Substitutions in a nanobody against a Bryobacteraceae tetratricopeptide repeat protein

The starting design is a nanobody that lies across the helices of a tetratricopeptide repeat protein from Bryobacteraceae. The structures and binding outcomes described here are computational predictions, not experimental measurements.

Target sequence: MSRLEAVRALVAQDPTNSRIRFMLCMEYLGASDWQQAVSELKELLARDANYVAAYYQAGRASEELGEEDAARAFYRDGIDAARRTGDAHALSELQAALDILG

Starting nanobody: QVQLVESGGGLVQPGGSLRLSCVDSRSLVSISIANWYRQAPGKERELVAALFPDGAPVYADSVKGRFTISRDNAKNTVYLQMRDLKPEDTAVYYCNLRPEFGPRPSPWGQGTQVTVSS

Backbone model:
């Protein structure tokens, strides 16, 4: 059983748990499966719009796909979410990523 | 140079206990999802437990109620307290840190062997 299959089993145990779904997304990112990572991150964000780290990772994956407009949109939405949740560290990371992308 | 060092494994009888430790020299424990994986001979690594920066744990069903993941940010250390050990827990245990923002996960360390033998 692969690491991916093991994390999928955890998702099945608790399918609405944003943290577990984020772990699944991180497995796709680690495998450089950028398209699948973005797909899973969108599903996570549809359920939990305040999961700030998911915006950051979706932006990174979109950059790897060469989809810079999508990456900017994720970073901007992430900045909004970081402000809503009062997460200054996340705000700094998202702003830096957006600035680098230009 | 090795950035994660696992320790605390050993030979133990069924029903016994062990506490594994993972020390990170890069001080990333406080901002990372800390994970414990295990790999039995001839099998792929499987996730055992994870601990998020806000303190929320996640466990595989096979270890719920028996294992506890924790961390000490001041010591840059992650722990896995294992109780009621069973032969199927026999594996090399690896820790892994995944920052929620920033760099890729750390390379795998050597791991620490846990052997549960009747």
């Amino acid at each position: 059983m692969s690491r991916l299959e093991a994390v999928r089993a955890l998702v099945a145990q608790d399918p609405t748990n944003s943290r577990i779904r984020f772990m699944l997304c991180m497995e796709y990112l680690g495998a450089s499966d950028w398209q699948q990572a973005v797909s899973e991150l969108k599903e996570l964000l549809a359920r939990d719009a305040n999961y700030v780290a998911a915006y950051y990772q979706a932006g990174r994956a979109s950059e790897e796909l060469g989809e810079e407009d999508a990456a900017r949109a994720f970073y901007r939405d992430g900045i909004d979410a970081a402000r809503r949740t009062g997460d200054a560290h996340a705000l700094s990371e998202l702003q830096a990523a957006l600035d680098i992308l230009g | 140079q090795v950035q994660l060092v696992e320790s605390g494994g050993g030979l133990v009888q069924p029903g016994g206990s062990l506490r594994l430790s993972c020390v990170d020299s890069r001080s990333l424990v406080s901002i990372s999802i800390a994970n414990w994986y295990r790999q039995a001979p001839g099998k792929e690594r499987e996730l055992v437990a994870a601990l998020f920066p806000d303190g929320a744990p996640v466990y595989a069903d096979s270890v719920k109620g028996r294992f506890t993941i924790s961390r000490d940010n001041a010591k840059n250390t992650v722990y896995l307290q294992m109780r009621d050990l069973k032969p199927e827990d026999t594996a090399v245990y690896y820790c892994n840190l995944r920052p929620e923002f920033g760099p890729r996960p750390s390379p795998w360390g050597q791991g620490t062997q846990v052997t549960v033998s009747s």

Residues are numbered sequentially along each chain, not by an antibody scheme. The nanobody's framework rests on target M1, R3, L10 and Q13, and CDR2 covers target R19, I20 and M23. CDR1 meets target F22, while CDR3 reaches from target M26 to the patch around Y56 and H89. Each mutant is compared with the parent sequence, meaning the best design up to that point. Substitutions are always in the nanobody.

Mutant 1. E100W changes a CDR3 glutamate that lies against target A53 and hydrogen-bonds through its backbone to target Q57. The mutant scores below the parent sequence and is dropped. The tryptophan keeps both contacts and adds target F22, Y56 and A90, but nanobody F101 loses target A53 and A90. In this setting the new ring may mostly take over surface its neighbor already covered.

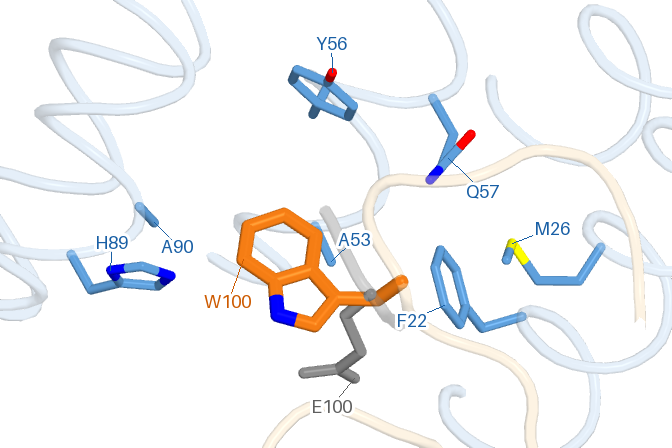
E100W beside target F22, A53, Y56, Q57 and A90, with the old side chain gray, the new one orange and target residues blue. Each close-up shows one of several predicted models, with close polar atoms joined by dashes; some don't hold up in repeat predictions, and the text doesn't count them.

Mutant 2. I33P+A50V+F101Y spans all three CDRs. I33 touches target F22, A50 touches target M23, and F101 sits among target V52, A53, Y56, H89, A90 and E93. The modelled interaction gets weaker. V50 keeps its contact, and Y101 keeps most of its patch while hydrogen-bonding to the backbone of target A53. P33 has no lasting contact, a possible cost that cannot be separated from the other substitutions.

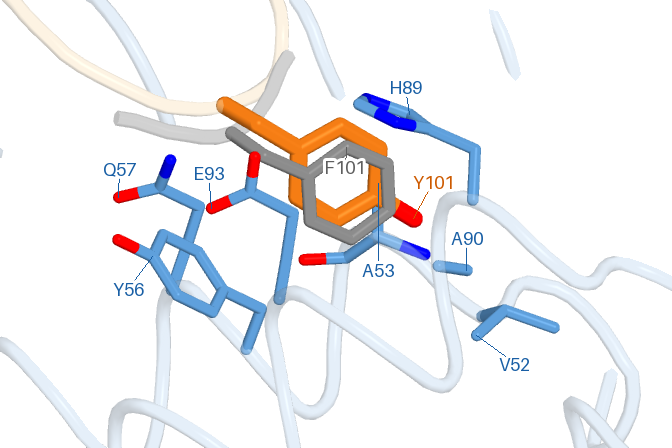
F101Y among target A53, Y56, H89, A90 and E93.

Mutant 3. D54E lengthens the CDR2 aspartate that forms a salt bridge with target R19. The result is a predicted loss. E54 holds the arginine only through a backbone hydrogen bond, and nanobody A56 also loses its packing there. Since the charge is unchanged, the extra methylene probably puts the carboxylate out of position.

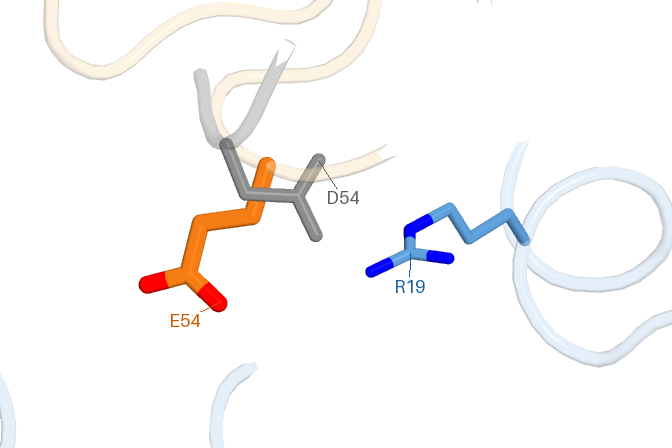
D54E next to target R19.

Mutant 4. R98H+E100K+F101L alters CDR3, where R98 rests on target M26 and hydrogen-bonds to its backbone, E100 meets target A53 and Q57, and F101 covers the patch around target Y56. This mutant is predicted to bind worse. H98 loses the hydrogen bond, K100 only grazes target Q57, and L101 retains just target Y56 and E93. The loop's grip seems to loosen overall, with no single substitution identifiable as the cause.

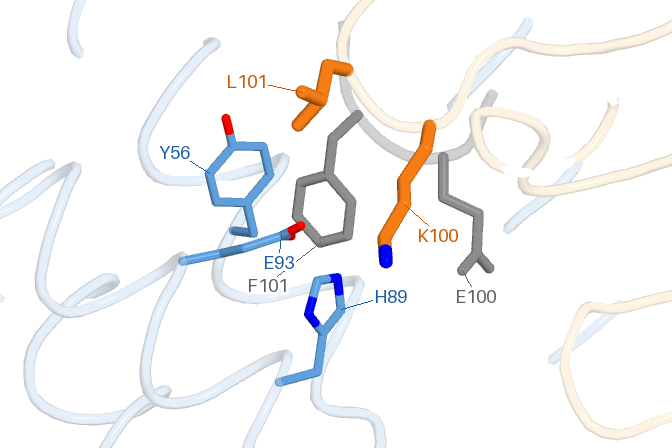
F101L and E100K near target Y56, H89 and E93, with the old binder laid onto the new pose.

Mutant 5. F52Q+G102V replaces the CDR2 phenylalanine lying on target R19 and M23, and a CDR3 glycine that hardly reaches target Y56. The mutant scores far below the parent sequence, and the model cannot place it reliably. Removing the aromatic ring and stiffening the loop are both plausible causes.

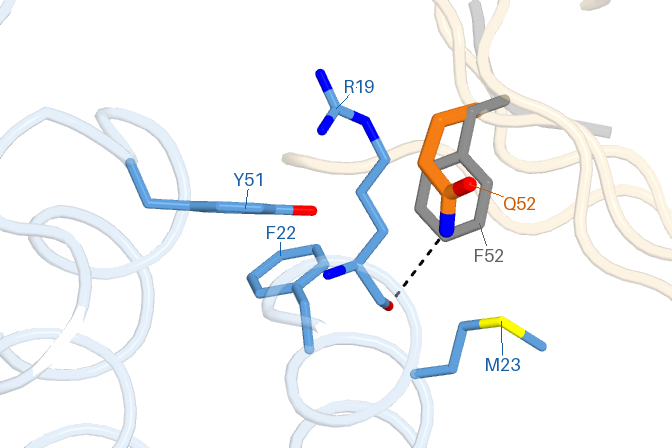
F52Q with target R19, F22, M23 and Y51.

Mutant 6. F52D changes that same phenylalanine alone, at its contact with target R19 and M23. The predicted loss is large, again with no dependable binding arrangement. An aspartate could in principle pair with the arginine, but this position appears to need a broad nonpolar face against the methionine and the arginine's hydrocarbon stem.

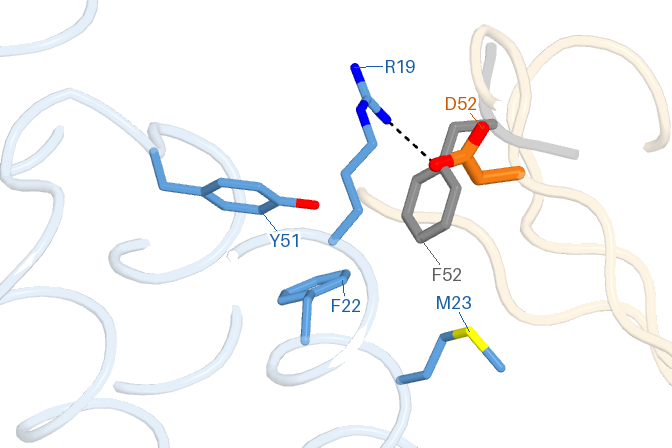
F52D with target R19, F22, M23 and Y51.

Mutant 7. V58I+G102S enlarges a CDR2 valine that touches target L10 and I20, and adds a side chain to the glycine at the edge of target Y56. The modelled interaction gets stronger, and both substitutions enter the parent sequence. I58 keeps the same partners, while S102 only brushes target M26 and Q57. The contacts change too little to explain the gain or assign it to either substitution.

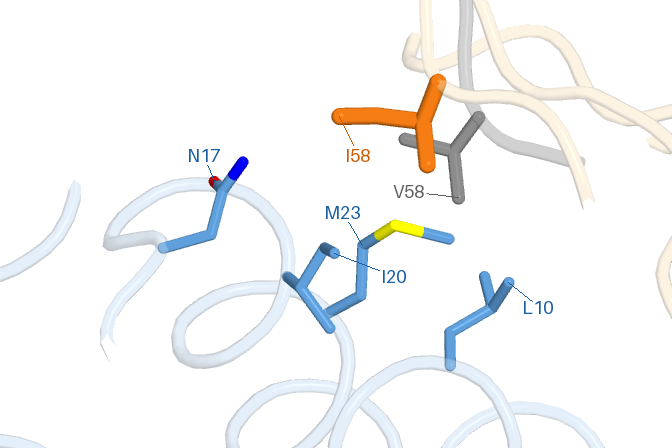
V58I among target L10, N17, I20 and M23.

Mutant 8. I33F puts an aromatic ring in place of the CDR1 isoleucine that meets target F22. It is predicted to bind much worse. F33 touches target F22, M23 and M26, but distant nanobody D61 loses its packing on target Q13. The ring may be too bulky here, shifting the nanobody even as it adds local contacts.

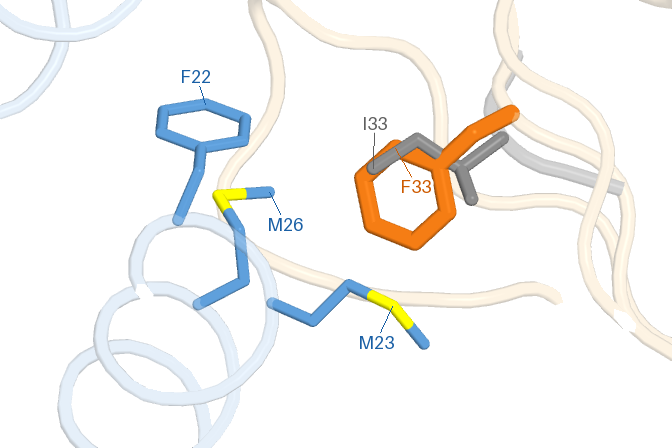
I33F against target F22, M23 and M26.

Mutant 9. I33A+D54P+F101R changes the residues that contact target F22, pair with target R19 and cover the patch around target Y56, respectively. The modelled interaction gets far weaker, and the nanobody's placement becomes uncertain. Disturbing these separate attachment points together probably leaves too little to hold it, though their individual shares are unknown.

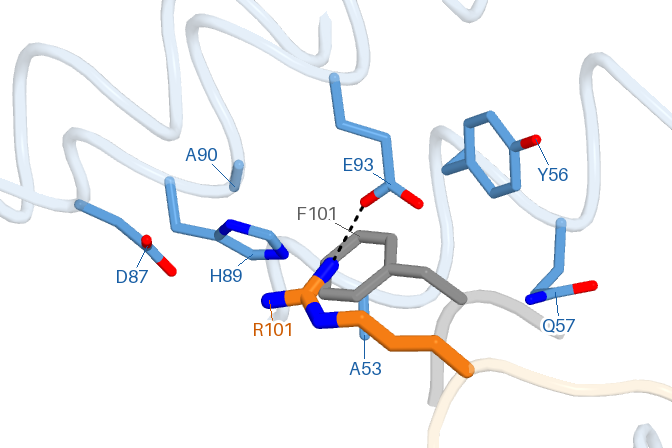
F101R with target A53, Y56, H89, A90 and E93.

Mutant 10. E100Y+P105A involves the CDR3 glutamate, now touching target F22 as well as A53 and Q57, and a proline that lightly brushes target R3. The pair scores below the parent sequence. Y100 keeps those contacts and adds a hydrogen bond to target Y51, while A105 remains peripheral. Nanobody D61 loses its packing on target Q13, but the local contacts offer no clear explanation.

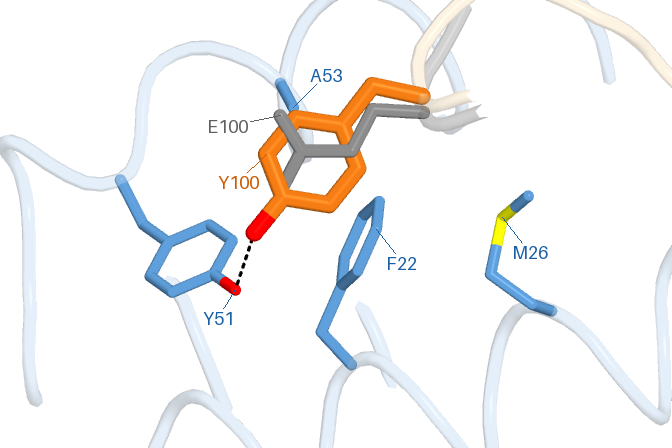
E100Y with target F22, M26, Y51 and A53.

Mutant 11. P99V replaces a CDR3 proline that makes only marginal contact with target M26. Predicted binding is about the same, so the parent sequence stays. The valine is equally marginal, and nanobody P103 gains a contact with target L29. The loop apparently does not depend on a proline at position 99.

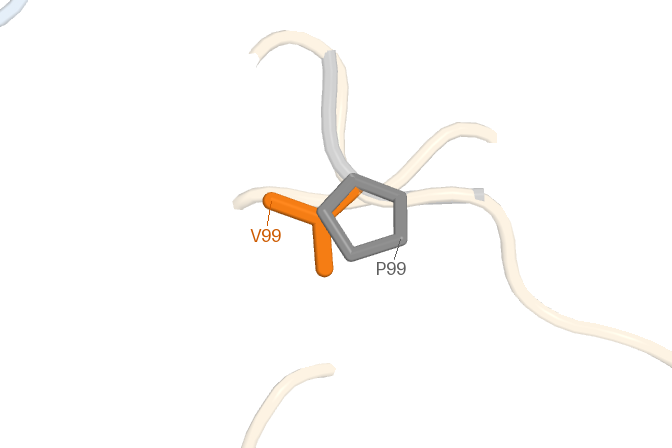
P99V, with no target residue close enough to be drawn.

Mutant 12. F101L, this time alone, changes the ring that lies on target A53, Y56, H89, A90 and E93. The mutant scores about level with the parent sequence and is not kept. Leucine holds all of these except target H89, and nanobody E100 gains a hydrogen bond to target Y51. Nonpolar bulk seems to suffice without aromaticity, which suggests that F101L alone does not account for mutant 4.

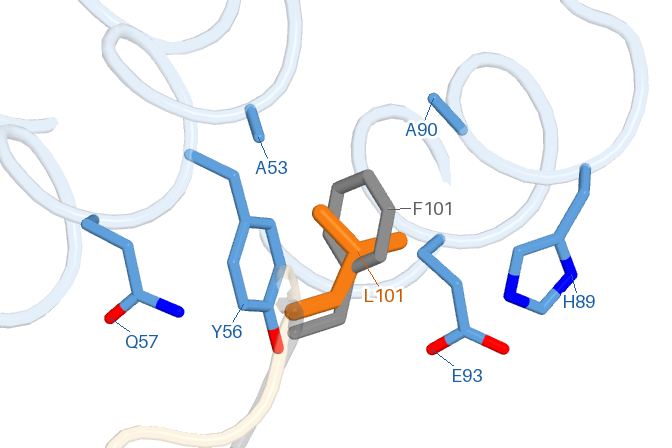
F101L among target A53, Y56, H89, A90 and E93.

Mutant 13. D54W+R98Y+P105Q replaces the aspartate paired with target R19, the proline bordering target R3, and R98. That arginine contacts target M26 and forms a salt bridge with target E27, while lying near the like charge of target R3. A large predicted loss follows. W54 lies against target R19 and Y51, Y98 hydrogen-bonds to target E27, and Q105 hydrogen-bonds to target R3, E27 and the M26 backbone. Both salt bridges are gone, however, and the neutral contacts may be poor replacements.

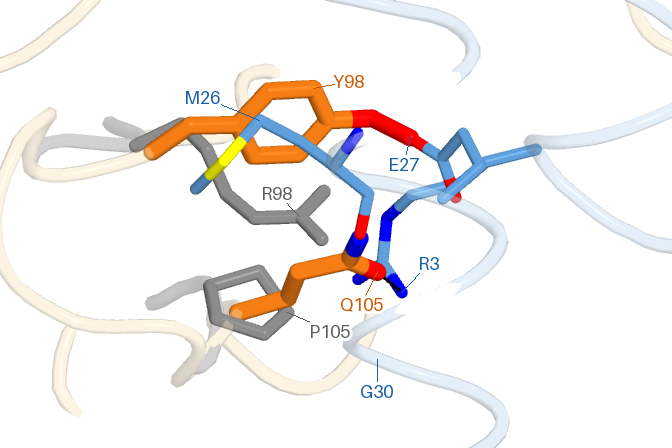
R98Y and P105Q with target R3, M26, E27 and G30.

Mutant 14. A56W enlarges a CDR2 alanine that rests against target R19. The modelled interaction gets weaker. The tryptophan touches the same arginine and finds no further partner. Its bulk may be awkward beside nanobody F52 and D54, although the contacts do not show why it loses.

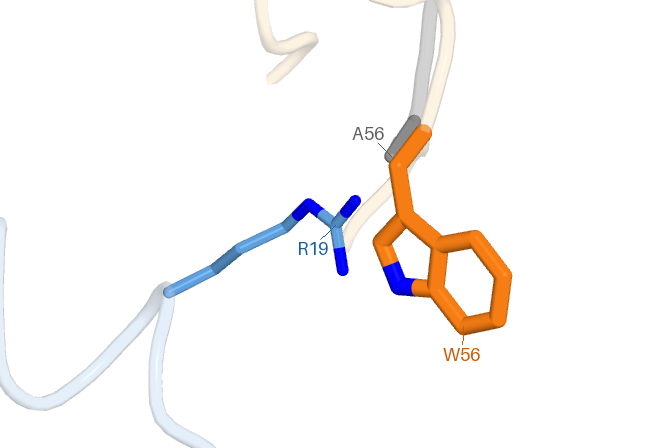
A56W next to target R19.

Mutant 15. N96E places an acid at the base of CDR3, where the asparagine hydrogen-bonds to target R3. This gives a predicted gain, and E96 joins the parent sequence. The glutamate packs against target R3 and forms a salt bridge with it. Charge pairing is the likely reason, and it may also ease the repulsion between that arginine and nanobody R98.

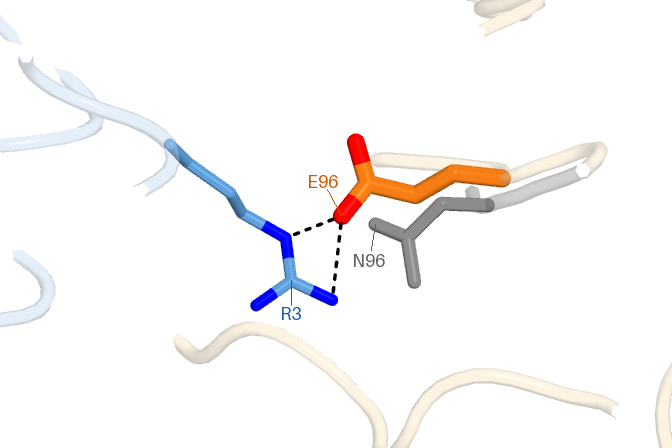
N96E next to target R3.

Mutant 16. I58S+E100W+P103V changes the isoleucine on target I20, the glutamate on target F22, A53 and Q57, and a CDR3 proline on target M26 and L29. The mutant is predicted to bind better and becomes the parent sequence with all three substitutions. S58 still touches target I20. W100 covers target A53, Y56, H89, A90 and E93, hydrogen-bonds to H89 and keeps the backbone bond to Q57, while nanobody F101 again gives up target A53 and A90. V103 meets target L29 and W34 and makes a backbone-to-backbone hydrogen bond with target G30, plausibly using the amide hydrogen that proline lacks. Because E100W alone scored below its parent in mutant 1, any benefit from it probably depends on the surrounding sequence.

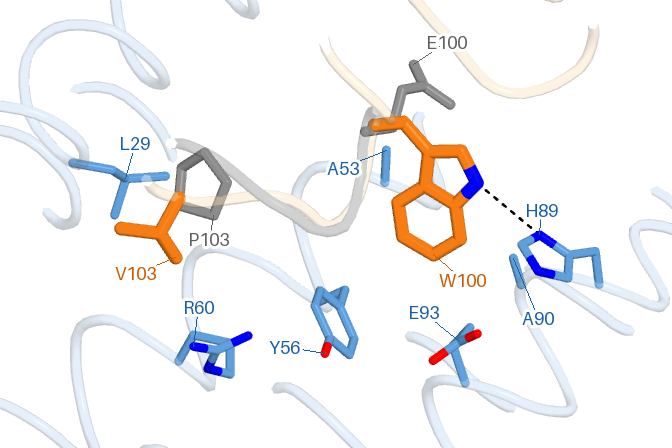
E100W and P103V with target L29, A53, Y56, H89, A90 and E93.

Mutant 17. I31Y+W100S+P105H replaces a CDR1 isoleucine touching target H89, the tryptophan spread over the patch around target Y56, and the proline now lying on target R3. It scores below the parent sequence. Y31 and H105 keep their partners, but S100 retains only the backbone bond to target Q57. Nanobody F101 moves back onto target A53, A90 and E93, and V103 loses target G30 and W34. The tryptophan may help hold the loop in shape, though its removal is not tested alone.

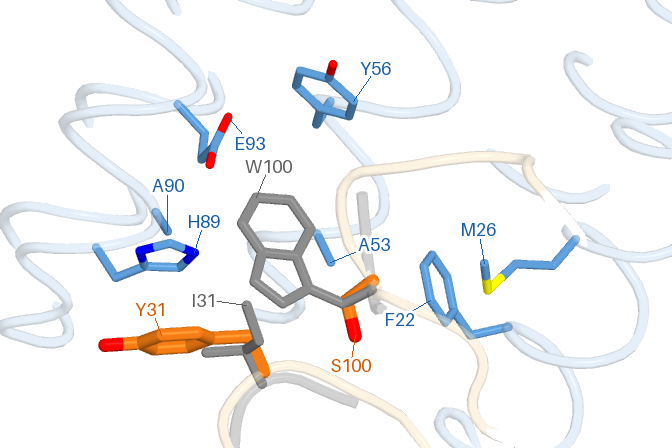
W100S and I31Y with target F22, A53, Y56, H89, A90 and E93.

The best design overall is mutant 16, which carries V58S+N96E+E100W+G102S+P103V relative to the start. It is predicted to bind far better than the starting design, and its interface is modelled with confidence.

Final nanobody: QVQLVESGGGLVQPGGSLRLSCVDSRSLVSISIANWYRQAPGKERELVAALFPDGAPSYADSVKGRFTISRDNAKNTVYLQMRDLKPEDTAVYYCELRPWFSVRPSPWGQGTQVTVSS

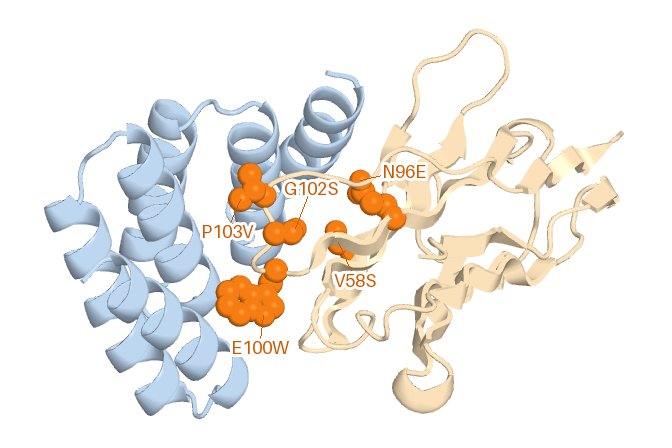
The final complex, with the target pale blue, the nanobody pale orange and side chains that differ from the start as orange spheres.

For this target, the predictions favor a nonpolar center flanked by charge pairs. Over target R19, F22 and M23, they favor phenylalanine at nanobody position 52, the moderate bulk of isoleucine at 33 and a small residue at 56. The preferred partners for the target's arginines are acids, aspartate at 54 for R19 and glutamate at 96 for R3, with nanobody R98 pairing with target E27. The framework continues to cover target A6, V7, L10 and Q13.

In CDR3, the predictions favor large nonpolar side chains over target A53, Y56, H89, A90 and E93. The best design uses W100 and F101, together with V103 against target L29, G30 and W34, and these are best treated as a set. Leucine is tolerated at 101 and valine at 99 in the background tested. The changes to avoid, on these predictions, are polar replacements at 52, a longer acid at 54, large rings at 33 or 56, and combinations that remove the salt bridges, even when they add other contacts.